# Shaping an antibody interface against an ArsR family regulator

The starting design is an antibody Fv that sits across helices and adjoining loops of an ArsR family transcriptional regulator from the TACK group of archaea. Every structure and verdict here reflects how a prediction model sees the interface, and none comes from a laboratory measurement.

Target sequence, possibly one domain of the protein: MDLEDILSSSCRRKIIKYLAENGPTNIMQLILGIRGKYPQTNAELQILQKEDIILDQHTGRMRIIRLNKENPNTNLVLQALKLLNSGKNKNKLQK

Starting design: VH: EVQLLESGGGLVQPGGSLRLSCAASGFTISSYVMAWVRQAPGKGLEWVSLLYGNPSNAYYADSVKGRFTISRDNSKNTLFLQMNRLRVEDTAVYFCVRGSFESLFGLDLWGRGTLVTVSS VL: DIQMTQSPSTLSASVGDRVTMTCRASQTIYSFLAWYQQKPGKAPKLLIYQASSLQSGIPSRFSGSGSGTEFTLTISSLQPDDVATYYCQQNLDPYTFGLGTKVEIK

Folding the sequences together gives this model.
Amino acid sequence: MDLEDILSSSCRRKIIKYLAENGPTNIMQLILGIRGKYPQTNAELQILQKEDIILDQHTGRMRIIRLNKENPNTNLVLQALKLLNSGKNKNKLQK
Amino acid sequence: EVQLLESGGGLVQPGGSLRLSCAASGFTISSYVMAWVRQAPGKGLEWVSLLYGNPSNAYYADSVKGRFTISRDNSKNTLFLQMNRLRVEDTAVYFCVRGSFESLFGLDLWGRGTLVTVSS
Amino acid sequence: DIQMTQSPSTLSASVGDRVTMTCRASQTIYSFLAWYQQKPGKAPKLLIYQASSLQSGIPSRFSGSGSGTEFTLTISSLQPDDVATYYCQQNLDPYTFGLGTKVEIK
Repeated sequence: MDLEDILSSSCRRKIIKYLAENGPTNIMQLILGIRGKYPQTNAELQILQKEDIILDQHTGRMRIIRLNKENPNTNLVLQALKLLNSGKNKNKLQK
Repeated sequence: EVQLLESGGGLVQPGGSLRLSCAASGFTISSYVMAWVRQAPGKGLEWVSLLYGNPSNAYYADSVKGRFTISRDNSKNTLFLQMNRLRVEDTAVYFCVRGSFESLFGLDLWGRGTLVTVSS
Repeated sequence: DIQMTQSPSTLSASVGDRVTMTCRASQTIYSFLAWYQQKPGKAPKLLIYQASSLQSGIPSRFSGSGSGTEFTLTISSLQPDDVATYYCQQNLDPYTFGLGTKVEIK
């Protein structure tokens, strides 16, 4: 997937931003933090893992999700997402 | 106004303890990455500790691991650094700092610092 | 630990000069690099994040470049207000600062 496709999902954008702000996170905290649902969040995590943007680590009964900072594409995704958020913040000034 | 204000620095003997506070205003600290950075007199900057928005995610420089504890109280919008078993080499100005998504976690807000002196 | 090496330690230049300083990481940090300005007795101020992005409110004469292990901060036309010590910092594996480059007016 290219950068535009990775960022096309609202759920994927929320996952990426949450992990950037919160660090390594167990799956249930992630779902709660993005106000998501398990089936959708899990499907989006599989996409992000295939694109090497996140690491999905199963340790015992814990499932920990983190950004893959060793992939340069993660940096590009974060930069693009920051720009998208800047545009949305300008729109909040309308009210 | 957006600002960070450290307090709790002072003179302490080696082996002693000190607790630094950092009051944040103009933003909610639990939505940001928070950290402590120190600077010994006449020296460069040294990262000490970092706390993500998820408080389970606290990290420490090797030089302070096991002796220092970072924490926060969300109801008081305040970050803390508990410093135990202090050593002379911990003498420094301690800065409370913020990393935001908007700066891709560059340290975009700094307090003025509080001086900790460890001396017999 | 990721070691950050800055050069030169001290740099003297005239007002209006183009000033360049470098920062090297002991391993690739991709673009996870920030630059800070610190004046004596003051807290540092963020100038550049993610190697090349200019922080809001920073004059456009400051620019950053590089990726991987080698990074450069440039002041296109040195001003008296730019007399300070400049630090690079990696934020890939929590944080490591360089030792700084002190910039002086000749």

Numbering is sequential along each chain and follows no antibody scheme. Binder residues are marked VH or VL, and numbered residues without either mark belong to the target.

CDR-H2 lies along the target from Glu21 to Pro24, where a helix gives way to a loop. CDR-H3 sets VH Phe101, VH Leu104 and VH Phe105 against a helical surface that includes Ala20, Leu78 and Leu81. The VL loops meet Lys69, Glu70, Pro72 and Asn75, while the framework residue VL Tyr49 hydrogen-bonds to Lys82. Each round mutates the baseline, meaning the best design so far, and is judged against it.

## The CDR-H3 side chains and their neighbors

Round 1 combines VH Phe105Leu/VL Asn91Arg, and the calculation strongly disfavors the pair. In the baseline, VH Phe105 rests against Ala20 and Glu21, while VL Asn91 only grazes Lys69. The variant cannot be placed reliably on the target, so its contacts are unknown. Leucine may cover less surface than the ring, and arginine may be repelled by Lys69, but the two effects cannot be separated.

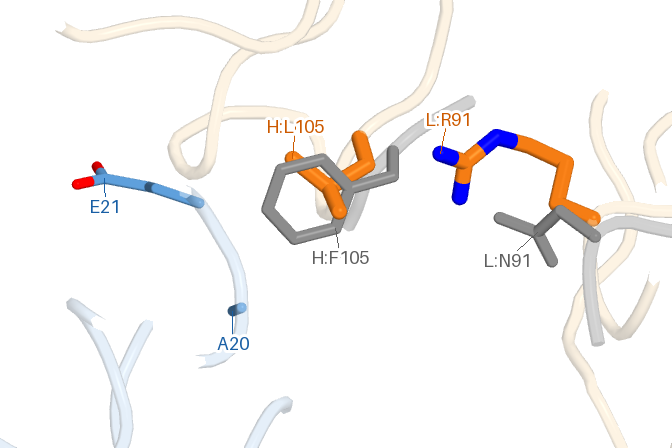
VH Phe105Leu/VL Asn91Arg is shown with old side chains in gray, new ones in orange, and target residues Ala20 and Glu21 in blue. Throughout, dashed lines are the polar contacts of just the one model drawn; a bond that most other predictions lack is treated as absent in the text.

In round 2, VH Tyr52Phe makes the modelled interface deteriorate sharply. The tyrosine lies against Asn22 and Gly23, whereas the phenylalanine variant has no dependable placement. Only a hydroxyl has been removed, which suggests that this group suits the polar edge of the target loop, although no specific hydrogen bond accounts for so large an effect.

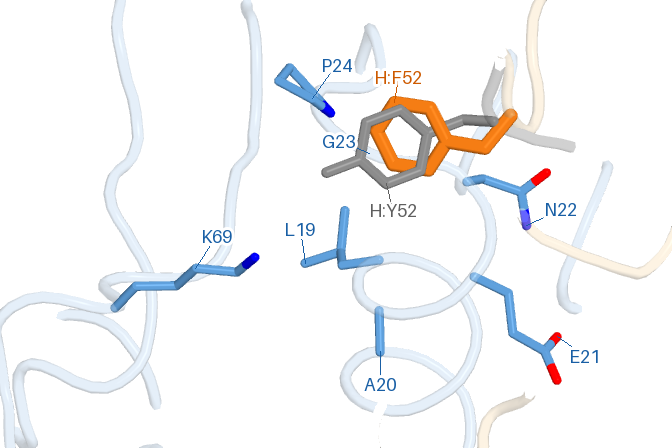
VH Tyr52Phe is overlaid on the baseline pose, near Glu21, Asn22, Gly23, Pro24 and Lys69.

Round 3 tests VH Leu104Phe/VL Gln50Asn, which is heavily disfavored. VH Leu104 normally nestles against Leu78, Gln79 and Lys82, and VL Gln50 brushes Asn75 and Gln79. With both mutations, the arrangement of the complex becomes uncertain. A rigid ring might crowd the helix, or the shorter amide might fall out of reach, and either could be responsible.

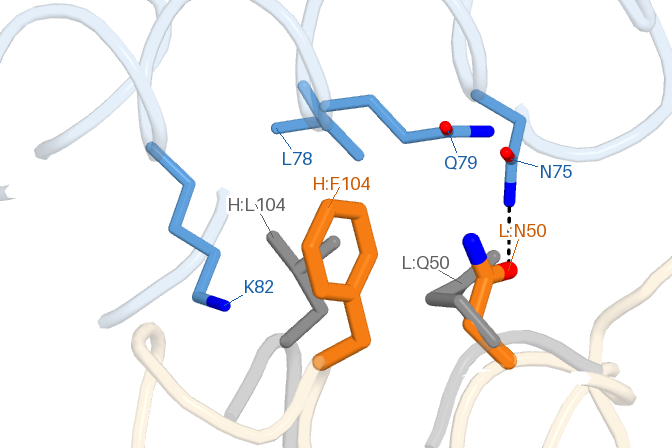
VH Leu104Phe/VL Gln50Asn appears beside Asn75, Leu78, Gln79 and Lys82.

With VH Phe101Ile in round 4, the modelled interface deteriorates greatly. The phenylalanine spans Lys17 and Ala20 in one helical segment and Leu81 and Lys82 in another, and without it no convincing complex emerges. Isoleucine is also hydrophobic, so the likely requirement is the reach and flat face of the ring. Lysines can contribute to such a site because their long stems are nonpolar.

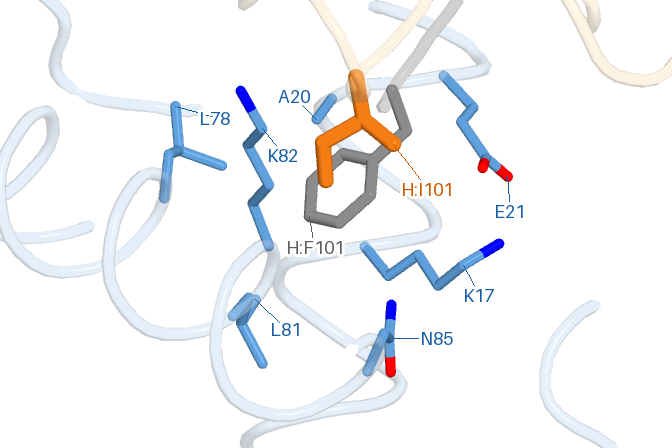
VH Phe101Ile is seen among Lys17, Ala20, Leu81 and Lys82.

## The VH loops around Glu21 and Asn22

Round 5 introduces VH Ser31Lys, and the modelled interface is essentially unchanged. Serine and lysine alike make only glancing contact with Glu21 from this CDR-H1 position. Opposite charges can attract, but no salt bridge forms here, and the starting design remains the baseline.

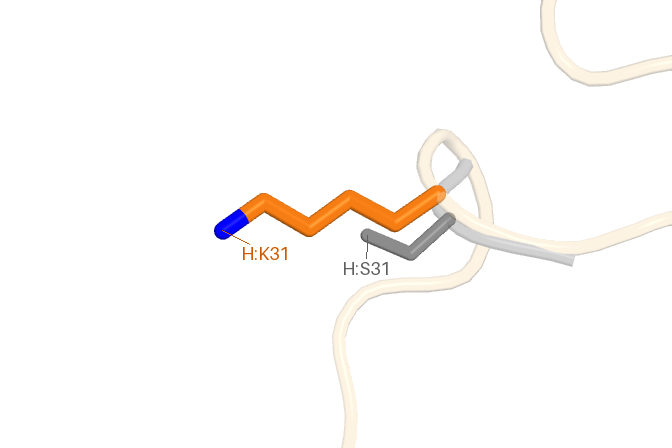
VH Ser31Lys is shown with no target residue near enough to draw.

The calculation strongly disfavors round 6, VH Asn57Val. The asparagine hydrogen-bonds to the backbone of Asn22 and Pro24 and leans on the proline. Valine has no polar side-chain atoms to offer that backbone, which probably explains why the variant finds no well-defined position.

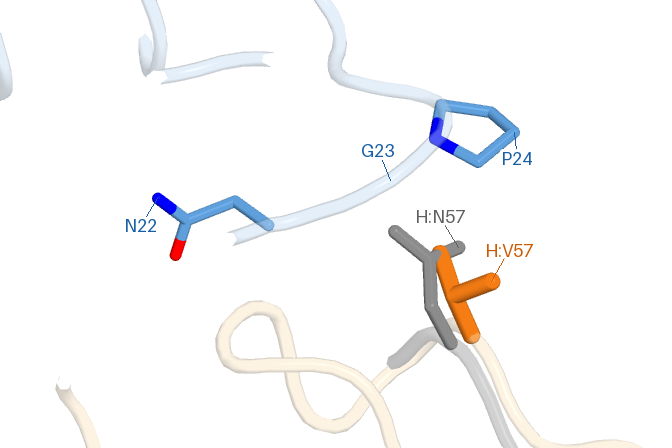
VH Asn57Val faces Asn22, Gly23 and Pro24.

Round 7 makes the mutation VH Asn54Ser, and the modelled interface deteriorates severely. VH Asn54 touches Asn22, bonds to it through its own backbone, and also hydrogen-bonds to Gln29. Serine is still polar but may be too short to reach Gln29. The variant's geometry is too uncertain to confirm this.

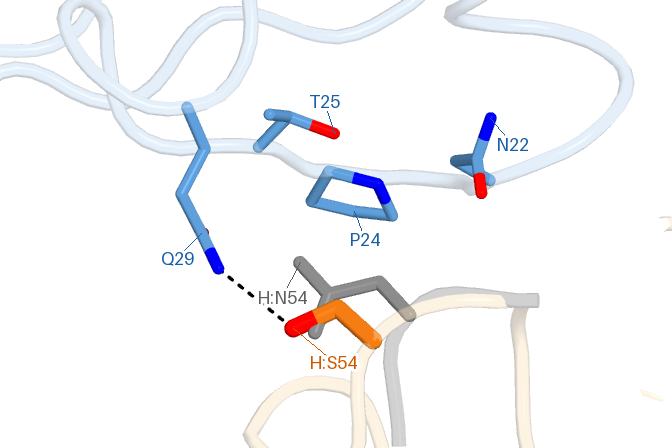
VH Asn54Ser is drawn with Asn22, Pro24, Thr25 and Gln29.

VH Tyr52Phe/VH Phe101Ile, in round 8, is disfavored by a wide margin. It alters both the ring beside Asn22 and Gly23 and the ring between Ala20 and Leu81, leaving no trustworthy pose. Each mutation was damaging alone, and there is no sign that one compensates for the other.

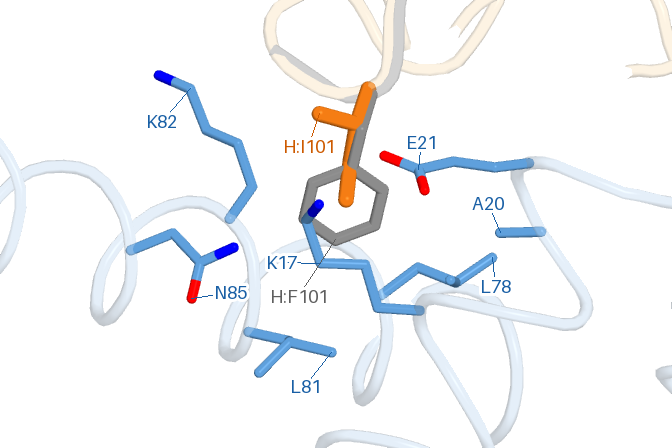
VH Phe101Ile is superimposed on the baseline pose, among Lys17, Ala20, Leu81 and Lys82.

Round 9 tries VH Gly53Val, which is disfavored by the calculation. The backbone-to-backbone hydrogen bond with Glu21 survives, and valine adds packing against Glu21 and Asn22, so the contacts alone do not explain the decline. A nonpolar side chain that branches next to the backbone may strain the loop or suit these polar neighbors poorly. Extra contact does not necessarily make a better interface.

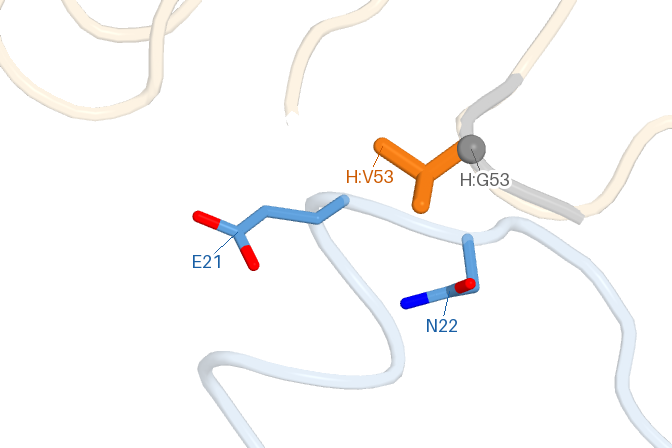
VH Gly53Val sits next to Glu21 and Asn22.

In round 10, VH Asn57Thr/VH Phe101Asp causes a steep deterioration of the modelled interface. No reliable set of contacts replaces the old ones. Threonine may not reproduce the asparagine's bonds to the backbone of Asn22 and Pro24, while aspartate brings a charge to a spot where a ring covered Ala20 and Leu81. The nearby Lys17 and Lys82 do not rescue the pair, and each mutation's share of the loss is unknown.

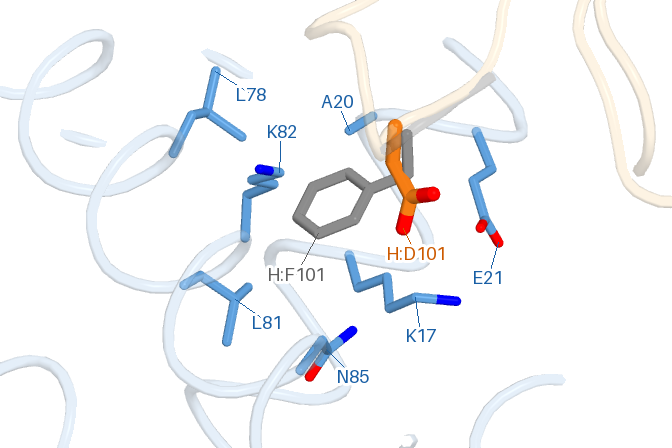
VH Phe101Asp is placed on the baseline pose, with Lys17, Ala20, Leu81 and Lys82 around it.

Round 11 brings VH Tyr52Val, and the calculation disfavors it heavily. The tyrosine's fit against Asn22 and Gly23 gives way to an unresolved complex. Since phenylalanine also fared badly, the position seems to need the whole tyrosine, including its polar tip.

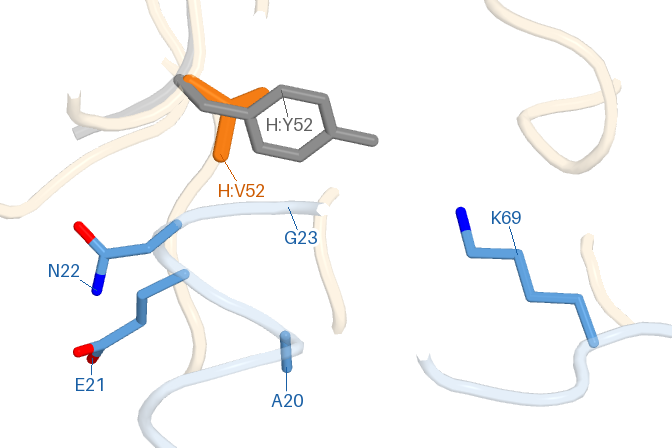
VH Tyr52Val is laid over the baseline pose, near Glu21, Asn22, Gly23 and Lys69.

VH Asn57Tyr follows in round 12 and is strongly disfavored. Where asparagine held the backbone of Asn22 and Pro24, tyrosine yields no settled pose. It can form hydrogen bonds, but its hydroxyl lies much farther out. Together with the valine result, this suggests that the site needs a compact polar group at a particular distance.

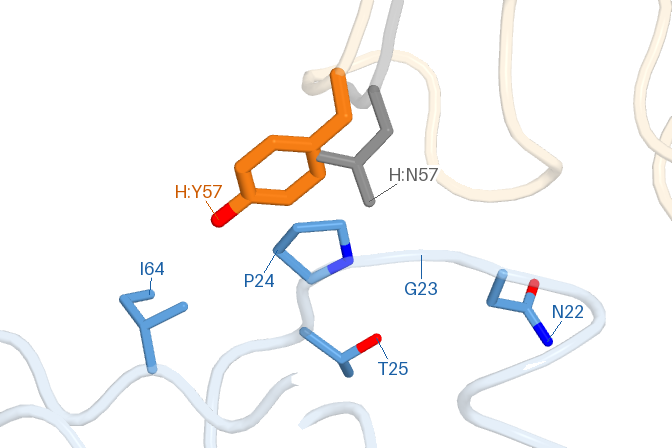
VH Asn57Tyr is pictured with Asn22, Gly23, Pro24, Thr25 and Ile64.

## The VL side of the interface and the edges of CDR-H2

Round 13 tests VL Asn91Pro, and the modelled interface deteriorates drastically. The asparagine has only a marginal contact with Lys69, which hardly explains why the variant cannot be positioned with confidence. Proline restricts the backbone and removes its amide hydrogen, so a distortion of CDR-L3 is a plausible cause.

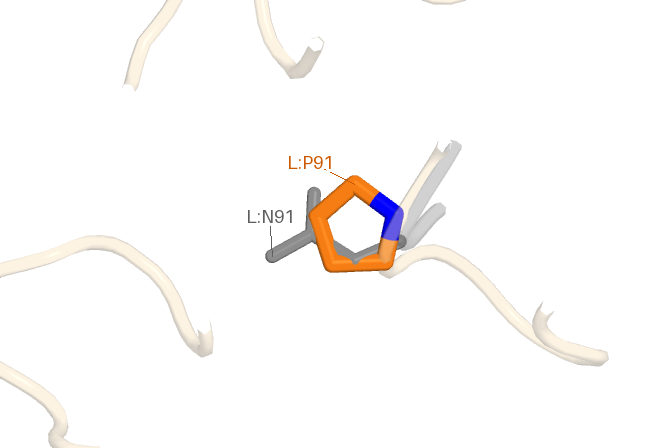
VL Asn91Pro is overlaid on the baseline pose, with no target residue close enough to show.

Round 14 pairs VH Phe105Leu/VL Tyr30Phe, a combination the calculation strongly disfavors. In the baseline, VL Tyr30 hydrogen-bonds to the backbone of Glu70 and lies against Glu70 and Pro72, while VH Phe105 covers Ala20 and Glu21. The variant gives no credible pose. Both pairs containing VH Phe105Leu have fared badly, which casts suspicion on that mutation without isolating it. The starting design is still the baseline.

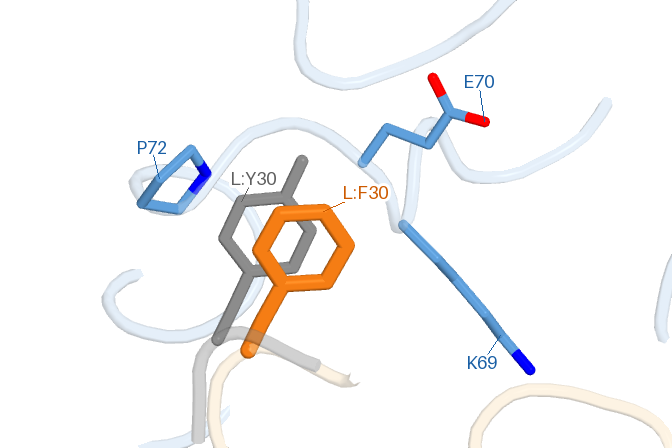
VL Tyr30Phe appears alongside Lys69, Glu70 and Pro72.

Round 15 combines VH Tyr59Phe/VL Phe32Tyr, and the modelled interface improves. VH Tyr59 had only skimmed Pro24, and its replacement makes no consistent target contact. VL Tyr32 keeps the packing against Lys69 and Asn75 that phenylalanine provided. Nearby, VL Gln50 gains a hydrogen bond to Asn75, and the backbone of VL Leu92 gains one to Lys69. The added hydroxyl may help the VL loops settle against this polar patch, though neither mutation is tested alone. Both are carried into the new baseline.

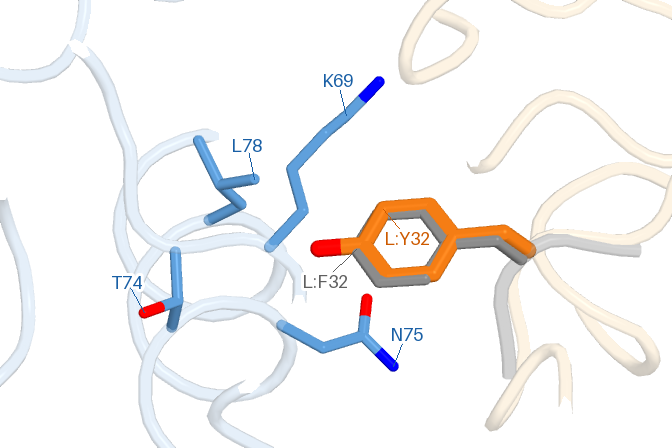
VL Phe32Tyr is shown against Lys69, Thr74, Asn75 and Leu78.

With VH Gly53Arg in round 16, the modelled interface holds about level. Arginine preserves the backbone hydrogen bond to Glu21 and adds both packing and a salt bridge with that residue. Across the interface, however, the backbones of VL Asn91 and VL Leu92 lose their hydrogen bonds to Lys69. A flexible, positive side chain seems to suit this spot better than valine does, but the distant losses may cancel the local gain. The mutation is not kept.

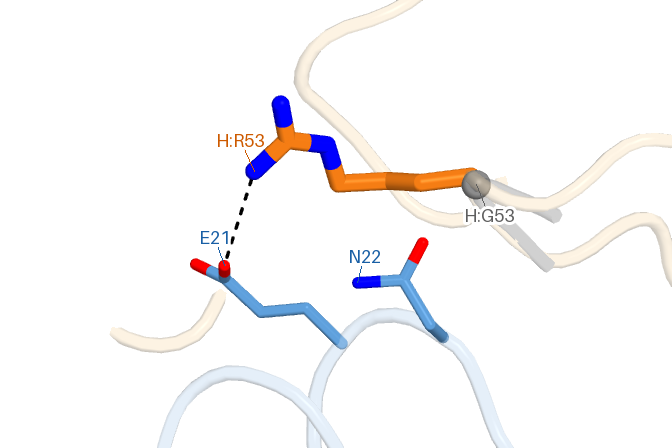
VH Gly53Arg is drawn beside Glu21 and Asn22.

Round 17 introduces VL Tyr30Ser, which is strongly favored by the calculation. The tyrosine's hydrogen bond to the Glu70 backbone disappears, as does its packing against Glu70 and Pro72, and serine touches Asn75 instead. The backbone of VL Ser31 now bonds to Asn75, VL Tyr32 reaches Leu78, and VL Gln50 rests against Gln79. One reading is that the bulky ring held CDR-L1 away from the helix, and that a small residue lets its neighbors move in. The mutation joins the baseline.

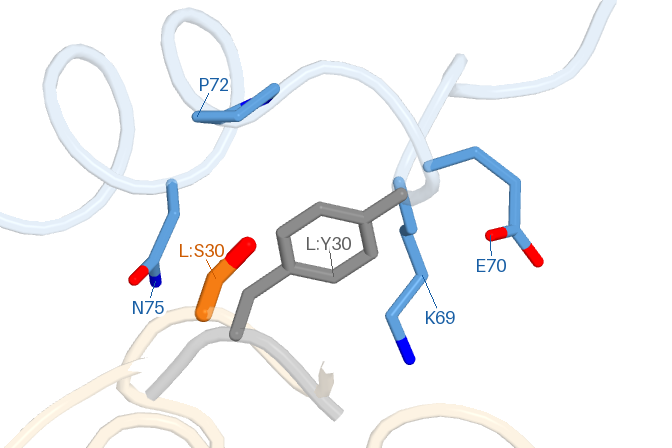
VL Tyr30Ser is seen with Lys69, Glu70, Pro72 and Asn75.

## The interface as a whole

The best design overall carries VH Tyr59Phe/VL Tyr30Ser/VL Phe32Tyr. The calculation favors it greatly over the start and predicts its interface with confidence. The main VH contacts persist, joined by a hydrogen bond from VH Glu102 to Ser86.

Final design: VH: EVQLLESGGGLVQPGGSLRLSCAASGFTISSYVMAWVRQAPGKGLEWVSLLYGNPSNAFYADSVKGRFTISRDNSKNTLFLQMNRLRVEDTAVYFCVRGSFESLFGLDLWGRGTLVTVSS VL: DIQMTQSPSTLSASVGDRVTMTCRASQTISSYLAWYQQKPGKAPKLLIYQASSLQSGIPSRFSGSGSGTEFTLTISSLQPDDVATYYCQQNLDPYTFGLGTKVEIK

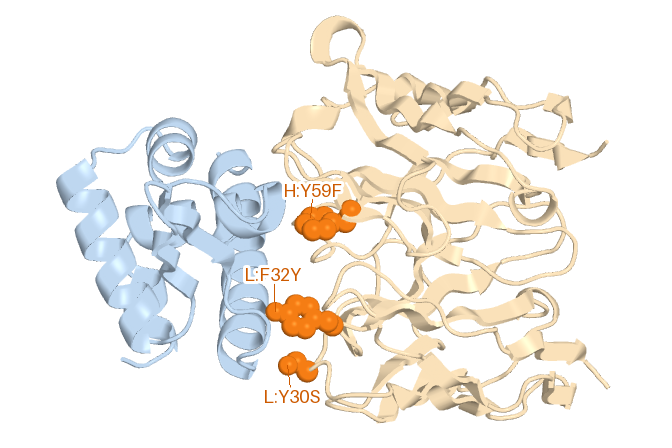
The whole final complex is shown with the target in pale blue, the binder in pale orange, and the side chains of VH Tyr59Phe/VL Tyr30Ser/VL Phe32Tyr as orange spheres.

Against this target, the predictions favor precisely placed polar groups in CDR-H2: VH Tyr52 beside Asn22 and Gly23, VH Asn54 reaching Gln29, and VH Asn57 bonding to the loop backbone. On the helices they favor an aromatic ring at VH position 101. VH Leu104 and VH Phe105 complete that hydrophobic patch and appear worth keeping, although they were changed only in pairs.

On the VL side, the predictions favor a close approach to the helix bearing Asn75, Leu78 and Gln79. The best model has a small serine at VL position 30, a tyrosine at VL position 32 and a hydrogen-bonding glutamine at VL position 50, with the CDR-L3 backbone holding Lys69.

The changes to avoid are trimming VH Tyr52 or VH Phe101, replacing the CDR-H2 asparagines, and putting valine at VH position 53 or proline at VL position 91. Extra positive charge near Glu21 brings no net predicted benefit.